# Fitting a nanobody to an acidic protein surface

The site on this DUF2283 domain-containing protein mixes exposed hydrophobic side chains with many carboxylates, spread over strands and loops. A binder has to cover the greasy parts without stranding charged groups away from water.

Target: MEKKMKFFFDKEGDILDISLGEPEEATSNEIGDDIIIRMNAENEIVGVTVLNFEKRFEKSKIEEDLPLYAKFSLIQS

Starting nanobody (VHH): EVQLVESGGGLVQAGGSLRLSCAASGRTFSILAMGWFRQAPGKERTFVARIMWNSGTTYYADSVKGRFTISRDNAKNTVYLQMNSLKPEDTAIYYCAALASDYSSSPKTYWGQGTQVTVSS

Numbering is sequential along each chain, not an antibody scheme. All structures and effects on binding are a prediction model's estimates, presumably reasonable but unmeasured.

## 1. S55L+P107E

This candidate ranks lower than the starting design and cannot be placed reliably. Leucine in CDR2 lacks the hydroxyl that Ser55 offers target Glu30, while glutamate in CDR3 puts negative charge where Pro107 rests against target Asp17 and Arg38. Either could be costly.

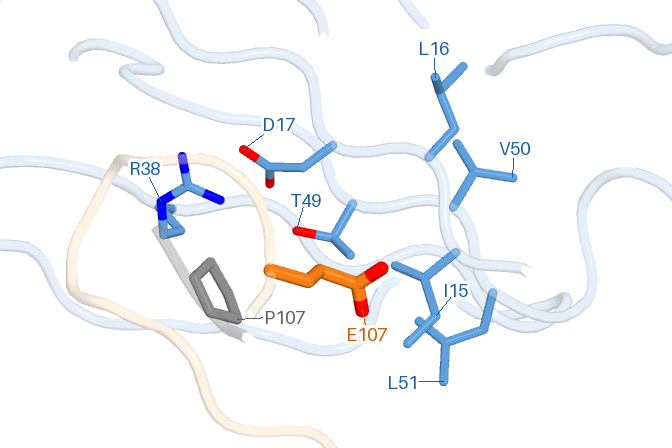
P107E overlaid on the earlier pose near Asp17 and Arg38, with the old side chain gray, the new orange and target residues blue. These views use one predicted model apiece and draw its polar contacts as dashes; the text goes by what most predictions agree on, which may be fewer bonds.

## 2. Y103R+S104N

Predicted binding is essentially unchanged. Both original CDR3 residues only graze the target's Pro23–Ala26 loop. Arg103 now forms a salt bridge with target Glu25, and Asn104 hydrogen-bonds to that residue's backbone, perhaps only repaying the cost of displacing water.

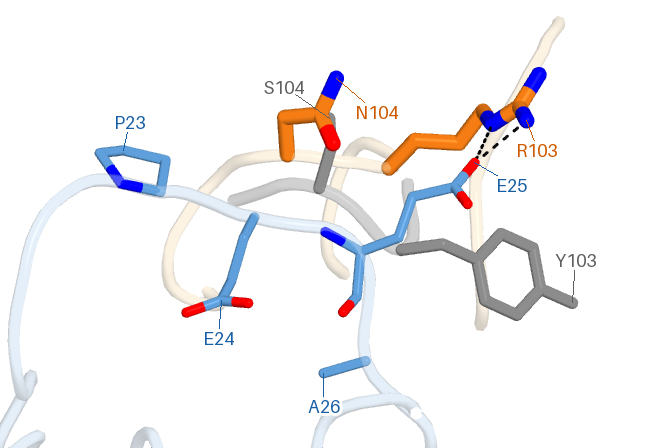
Y103R+S104N beside target Pro23, Glu24, Glu25 and Ala26.

## 3. Y103G+S104F

The predicted effect is positive, and this becomes the working design. Loose contacts give way to a backbone-to-backbone hydrogen bond from Gly103 to target Ala26, and to Phe104 lying against target Glu24 and Glu25. Glycine may let the chains approach while the ring covers the glutamates' methylene groups. Binder Arg50 also gains a hydrogen bond to target Asn52.

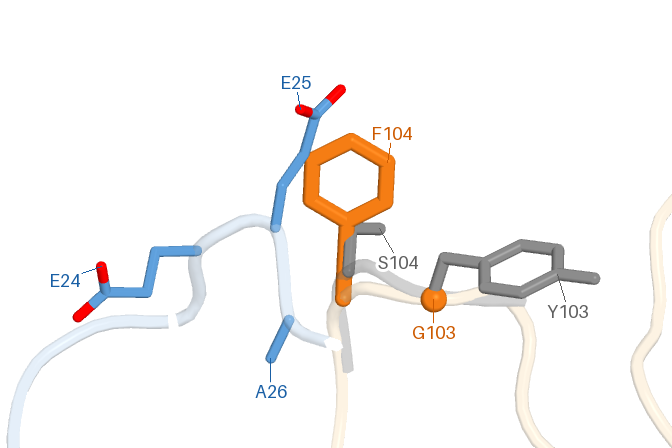
Y103G+S104F with target Glu24, Glu25 and Ala26.

## 4. M52N+T109H

The pair ranks lower, leaving the pose uncertain. Met52 in CDR2 covers target Glu30, Ile36 and Leu51, a largely greasy patch that probably suits asparagine poorly. Histidine in CDR3 may also fail to reproduce Thr109's hydrogen bond to target Asp10.

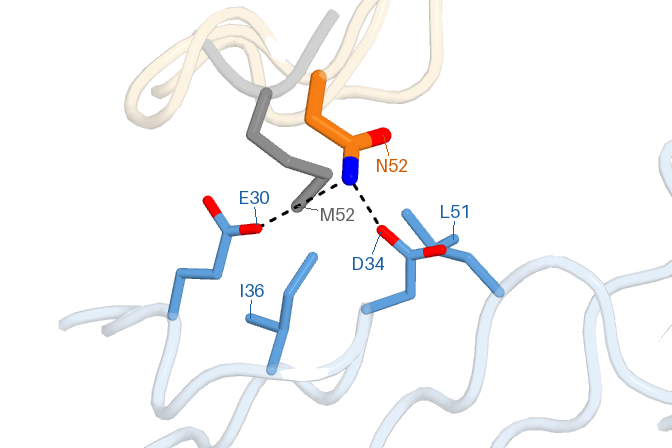
M52N among target Glu30, Asp34, Ile36 and Leu51.

## 5. W53F+S55T+F104Y

The ranking holds about level, so the working design stays. Phe53, like the tryptophan, merely brushes target Glu30; Thr55 keeps serine's hydrogen bonds to Glu30 and adds packing; Tyr104 covers target Glu24 and Glu25 as phenylalanine does. The chemistry is largely conserved, although binder Leu99 loses contact with target Ile15.

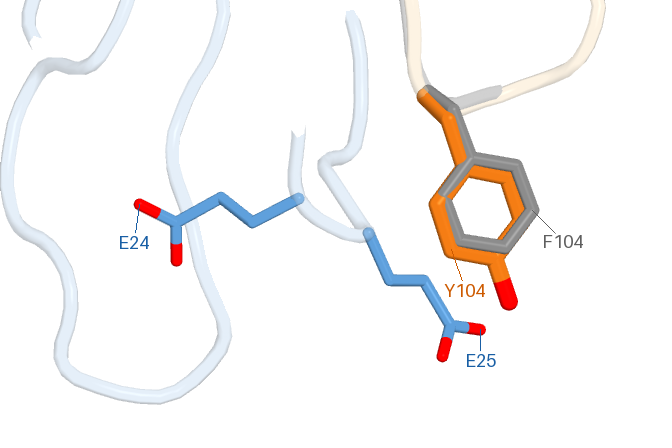
F104Y against target Glu24 and Glu25.

## 6. F104S+S106E

Predicted binding is reduced, and no dependable complex emerges. Ser104 removes the ring from the target loop. In CDR3, Ser106 hydrogen-bonds to target Asp17, Ser19 and Arg38, and a glutamate there risks repulsion from Asp17.

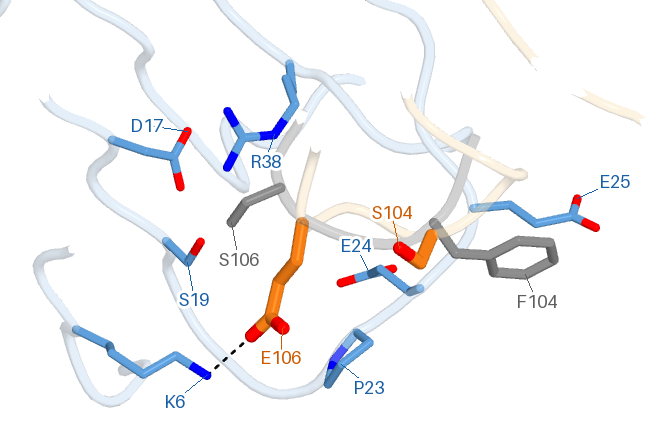
F104S+S106E near target Asp17, Ser19, Glu24, Glu25 and Arg38.

## 7. S55H+F104N

This candidate ranks far lower, with no trustworthy placement. Histidine may fit poorly where Ser55 bonds to target Glu30, and asparagine offers target Glu24 and Glu25 less surface than Phe104. Their separate costs are unknown.

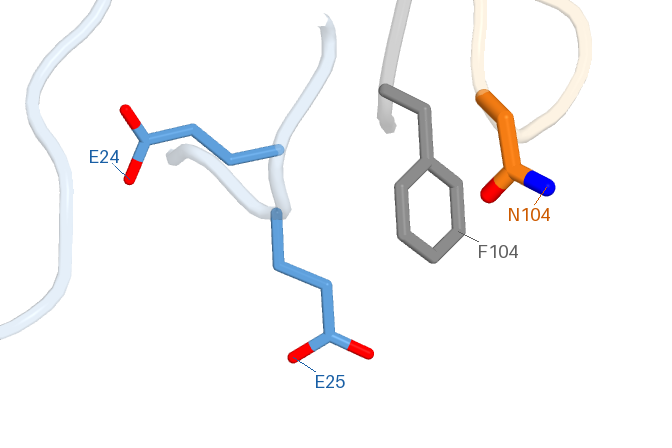
F104N overlaid on the earlier pose beside target Glu24 and Glu25.

## 8. Y59V+S106D+P107K

Here the predicted effect is negative, and the docking is unresolved. Tyr59 in CDR2 only skims target Asp34 and Asn52, and valine is shorter still. Asp106 would bring negative charge toward target Asp17, while Lys107 would put positive charge where proline meets target Arg38 and Thr49.

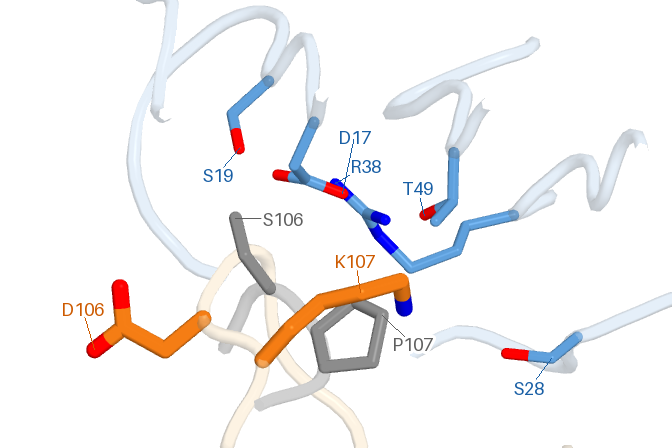
S106D+P107K near target Asp17, Ser19, Arg38 and Thr49.

## 9. R50L+S106K

Predicted binding is greatly reduced, without a convincing pose. Leucine in CDR2 can supply neither Arg50's salt bridge to target Asp34 nor its hydrogen bond to Asn52. Lysine removes the Ser106 hydroxyl, though its charge could suit target Asp17, so the cause remains open.

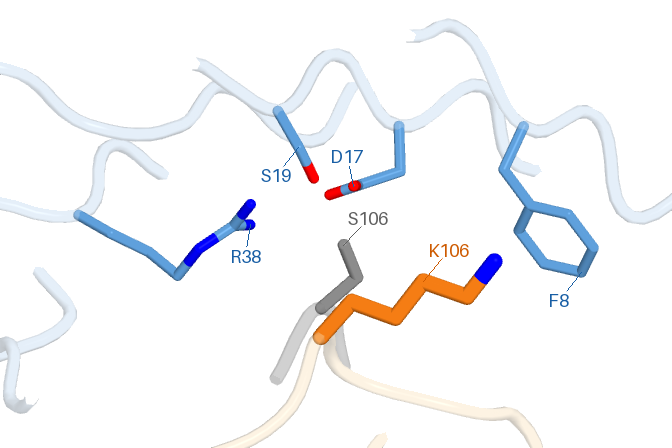
S106K overlaid on the earlier pose near target Phe8, Asp17, Ser19 and Arg38.

## 10. Y59W+S105G

The candidate ranks far higher and becomes the working design. Where tyrosine made glancing contact, the broader Trp59 ring lies against target Asn52 and Lys55. In CDR3, Ser105 hardly reached target Arg38, whereas the Gly105 backbone hydrogen-bonds to both Arg38 and the backbone of target Glu24. Added packing and a closer loop fit may both contribute.

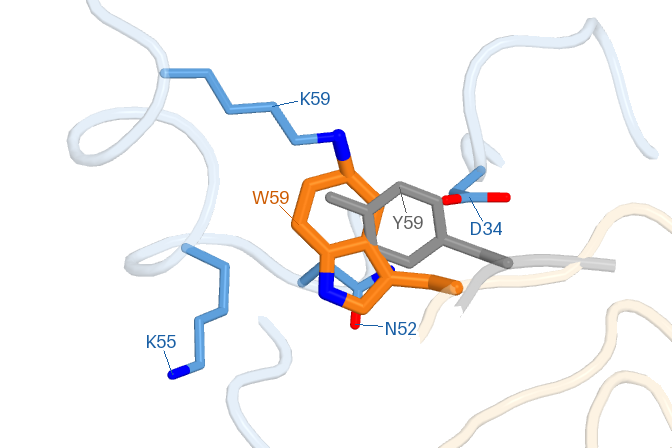
Y59W with target Asp34, Asn52, Lys55 and Lys59.

## 11. W53F+G105R

The predicted effect is strongly negative. Position 53 still only brushes target Glu30. Arg105 leans on target Pro23 but loses both of glycine's hydrogen bonds, and binder Phe104 loses its own contact with Pro23. Since W53F was tolerated in candidate 5, arginine's bulk is the likelier cause.

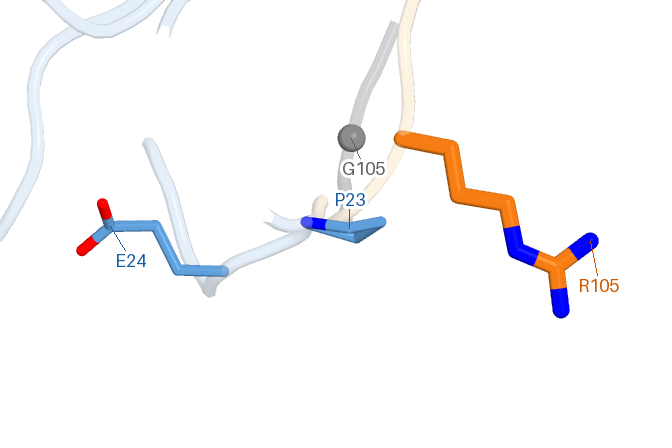
G105R beside target Pro23 and Glu24.

## 12. G105S+S106G

Shifting the glycine along by one position ranks lower. Ser105 lacks the bonds to target Glu24 and Arg38, and Gly106 lacks those to Asp17, Ser19 and Arg38. Binder Trp59 and Phe104 also lose packing on target Lys55 and Pro23, respectively, which a new contact between framework Trp111 and target Gly13 apparently cannot offset.

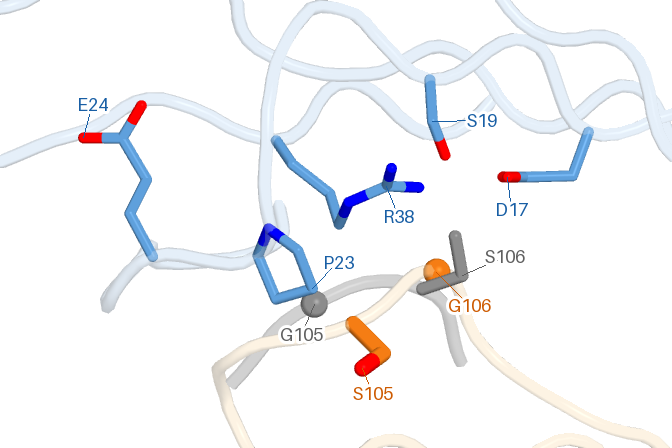
G105S+S106G near target Asp17, Ser19, Pro23, Glu24 and Arg38.

## 13. N54S+G105K+S106G

Predicted binding falls sharply. In CDR2, Ser54 keeps asparagine's backbone hydrogen bond to target Glu30. Lys105 and Gly106, however, lose their predecessors' hydrogen bonds, and binder Phe104 and Phe37 slip from target Pro23 and Gly13, respectively. The damage probably begins in CDR3.

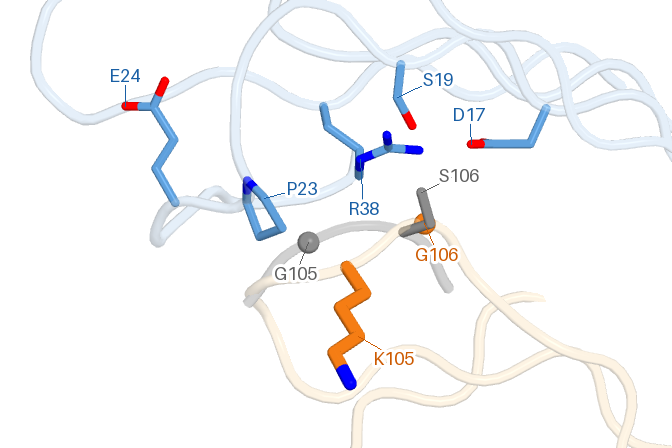
G105K+S106G near target Asp17, Ser19, Pro23, Glu24 and Arg38.

## 14. N54R+S101P

These replacements rank much lower. Arg54 loses the backbone bond to target Glu30, and Pro101 gives up serine's slight contact with target Ser28. Binder Gly103 no longer bonds to target Ala26, suggesting that proline distorts CDR3. The contacts of binder Arg50 with target Asn52 and binder Met52 with target Asp34 suffer too.

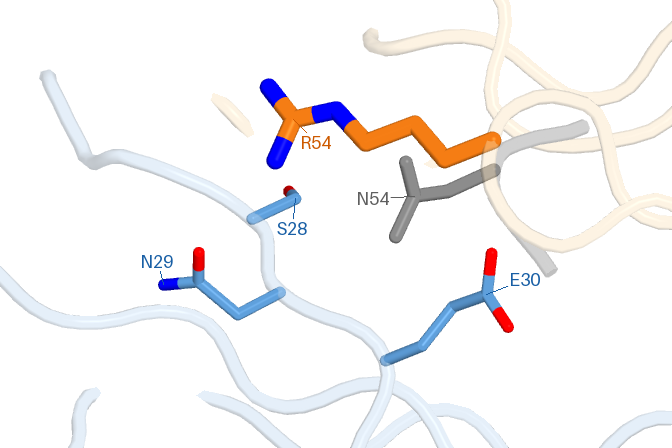
N54R beside target Ser28, Asn29 and Glu30.

## 15. R50T+N54K+S106K

Predicted binding is improved, and all three replacements enter the working design. Lys106 trades serine's hydrogen bonds for packing on target Phe8 and Asp17, its long chain and positive charge plausibly suiting that pair. Lys54 preserves the backbone bond to target Glu30, and binder Trp111 gains contact with target Gly13. Thr50 surrenders arginine's Leu51 packing and Asn52 bond on the target; the Asp34 salt bridge was already absent. S106K also appeared in candidate 9, so its companions or the intervening replacements evidently matter.

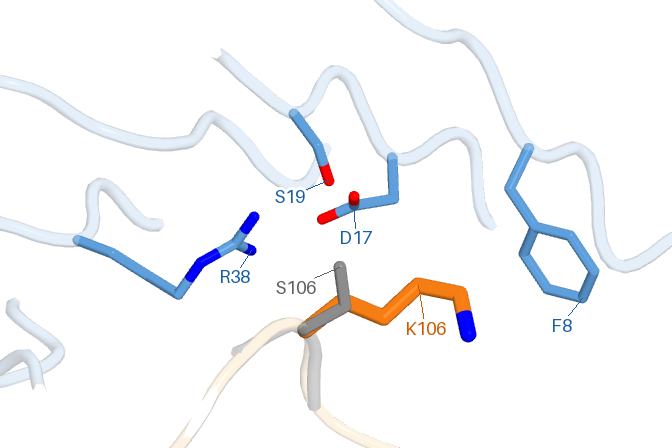
S106K with target Phe8, Asp17, Ser19 and Arg38.

## 16. F104S+G105S+K106E

The predicted effect is large and negative. Ser104 loses the ring's packing along target Pro23–Glu25, and Glu106 loses lysine's contacts with target Phe8 and Asp17. Binder Met52 and Pro107 also part from target Leu51 and Thr49, respectively. Ser105 keeps glycine's backbone bonds and adds contacts with target Glu24, so its neighbours are the likelier causes.

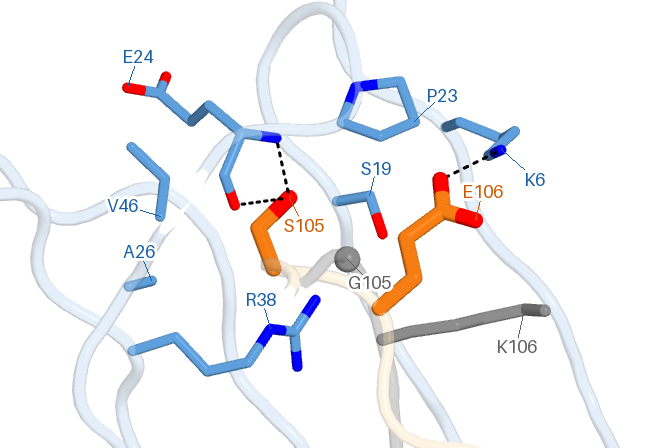
G105S+K106E near target Ser19, Pro23, Glu24 and Arg38.

## What this target wants

Candidate 15 is the best overall, ranking far above the start with a confidently predicted interface. It carries R50T+N54K+Y59W+Y103G+S104F+S105G+S106K.

Final sequence: EVQLVESGGGLVQAGGSLRLSCAASGRTFSILAMGWFRQAPGKERTFVATIMWKSGTTWYADSVKGRFTISRDNAKNTVYLQMNSLKPEDTAIYYCAALASDGFGKPKTYWGQGTQVTVSS

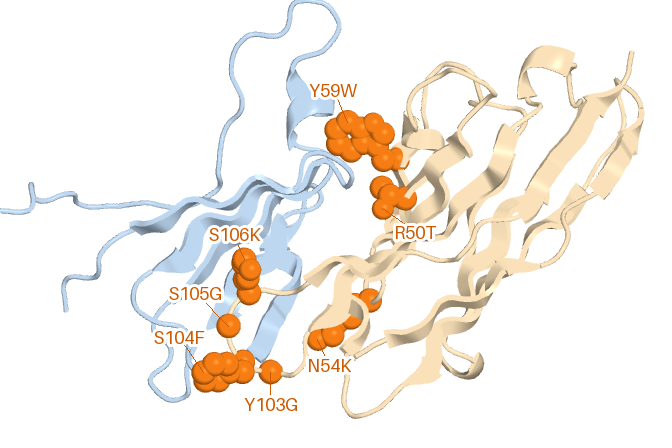
The final complex, with the target pale blue, the binder pale orange and side chains differing from the start as orange spheres.

The predictions favor a CDR3 that meets the target's Pro23–Ala26 loop backbone to backbone, with glycines at 103 and 105 flanking an aromatic ring at 104. At 106 they favor serine or, in the final setting, lysine against target Phe8 and Asp17. Binder Pro107 rests on target Arg38 and Thr49, and Thr109 bonds to Asp10.

In CDR2, they favor hydrophobic Met52 over target Ile36 and Leu51, a small hydroxyl side chain at 55 for Glu30, and tryptophan at 59 against Asn52 and Lys55. Binder Leu32 and Leu99, never varied, complete the hydrophobic cover.

They disfavor acids or glycine at 106, long basic side chains at 105, charges at 107, and losing the ring at 104 or the hydroxyl at 55. Every candidate combines replacements, so these individual preferences remain inferences.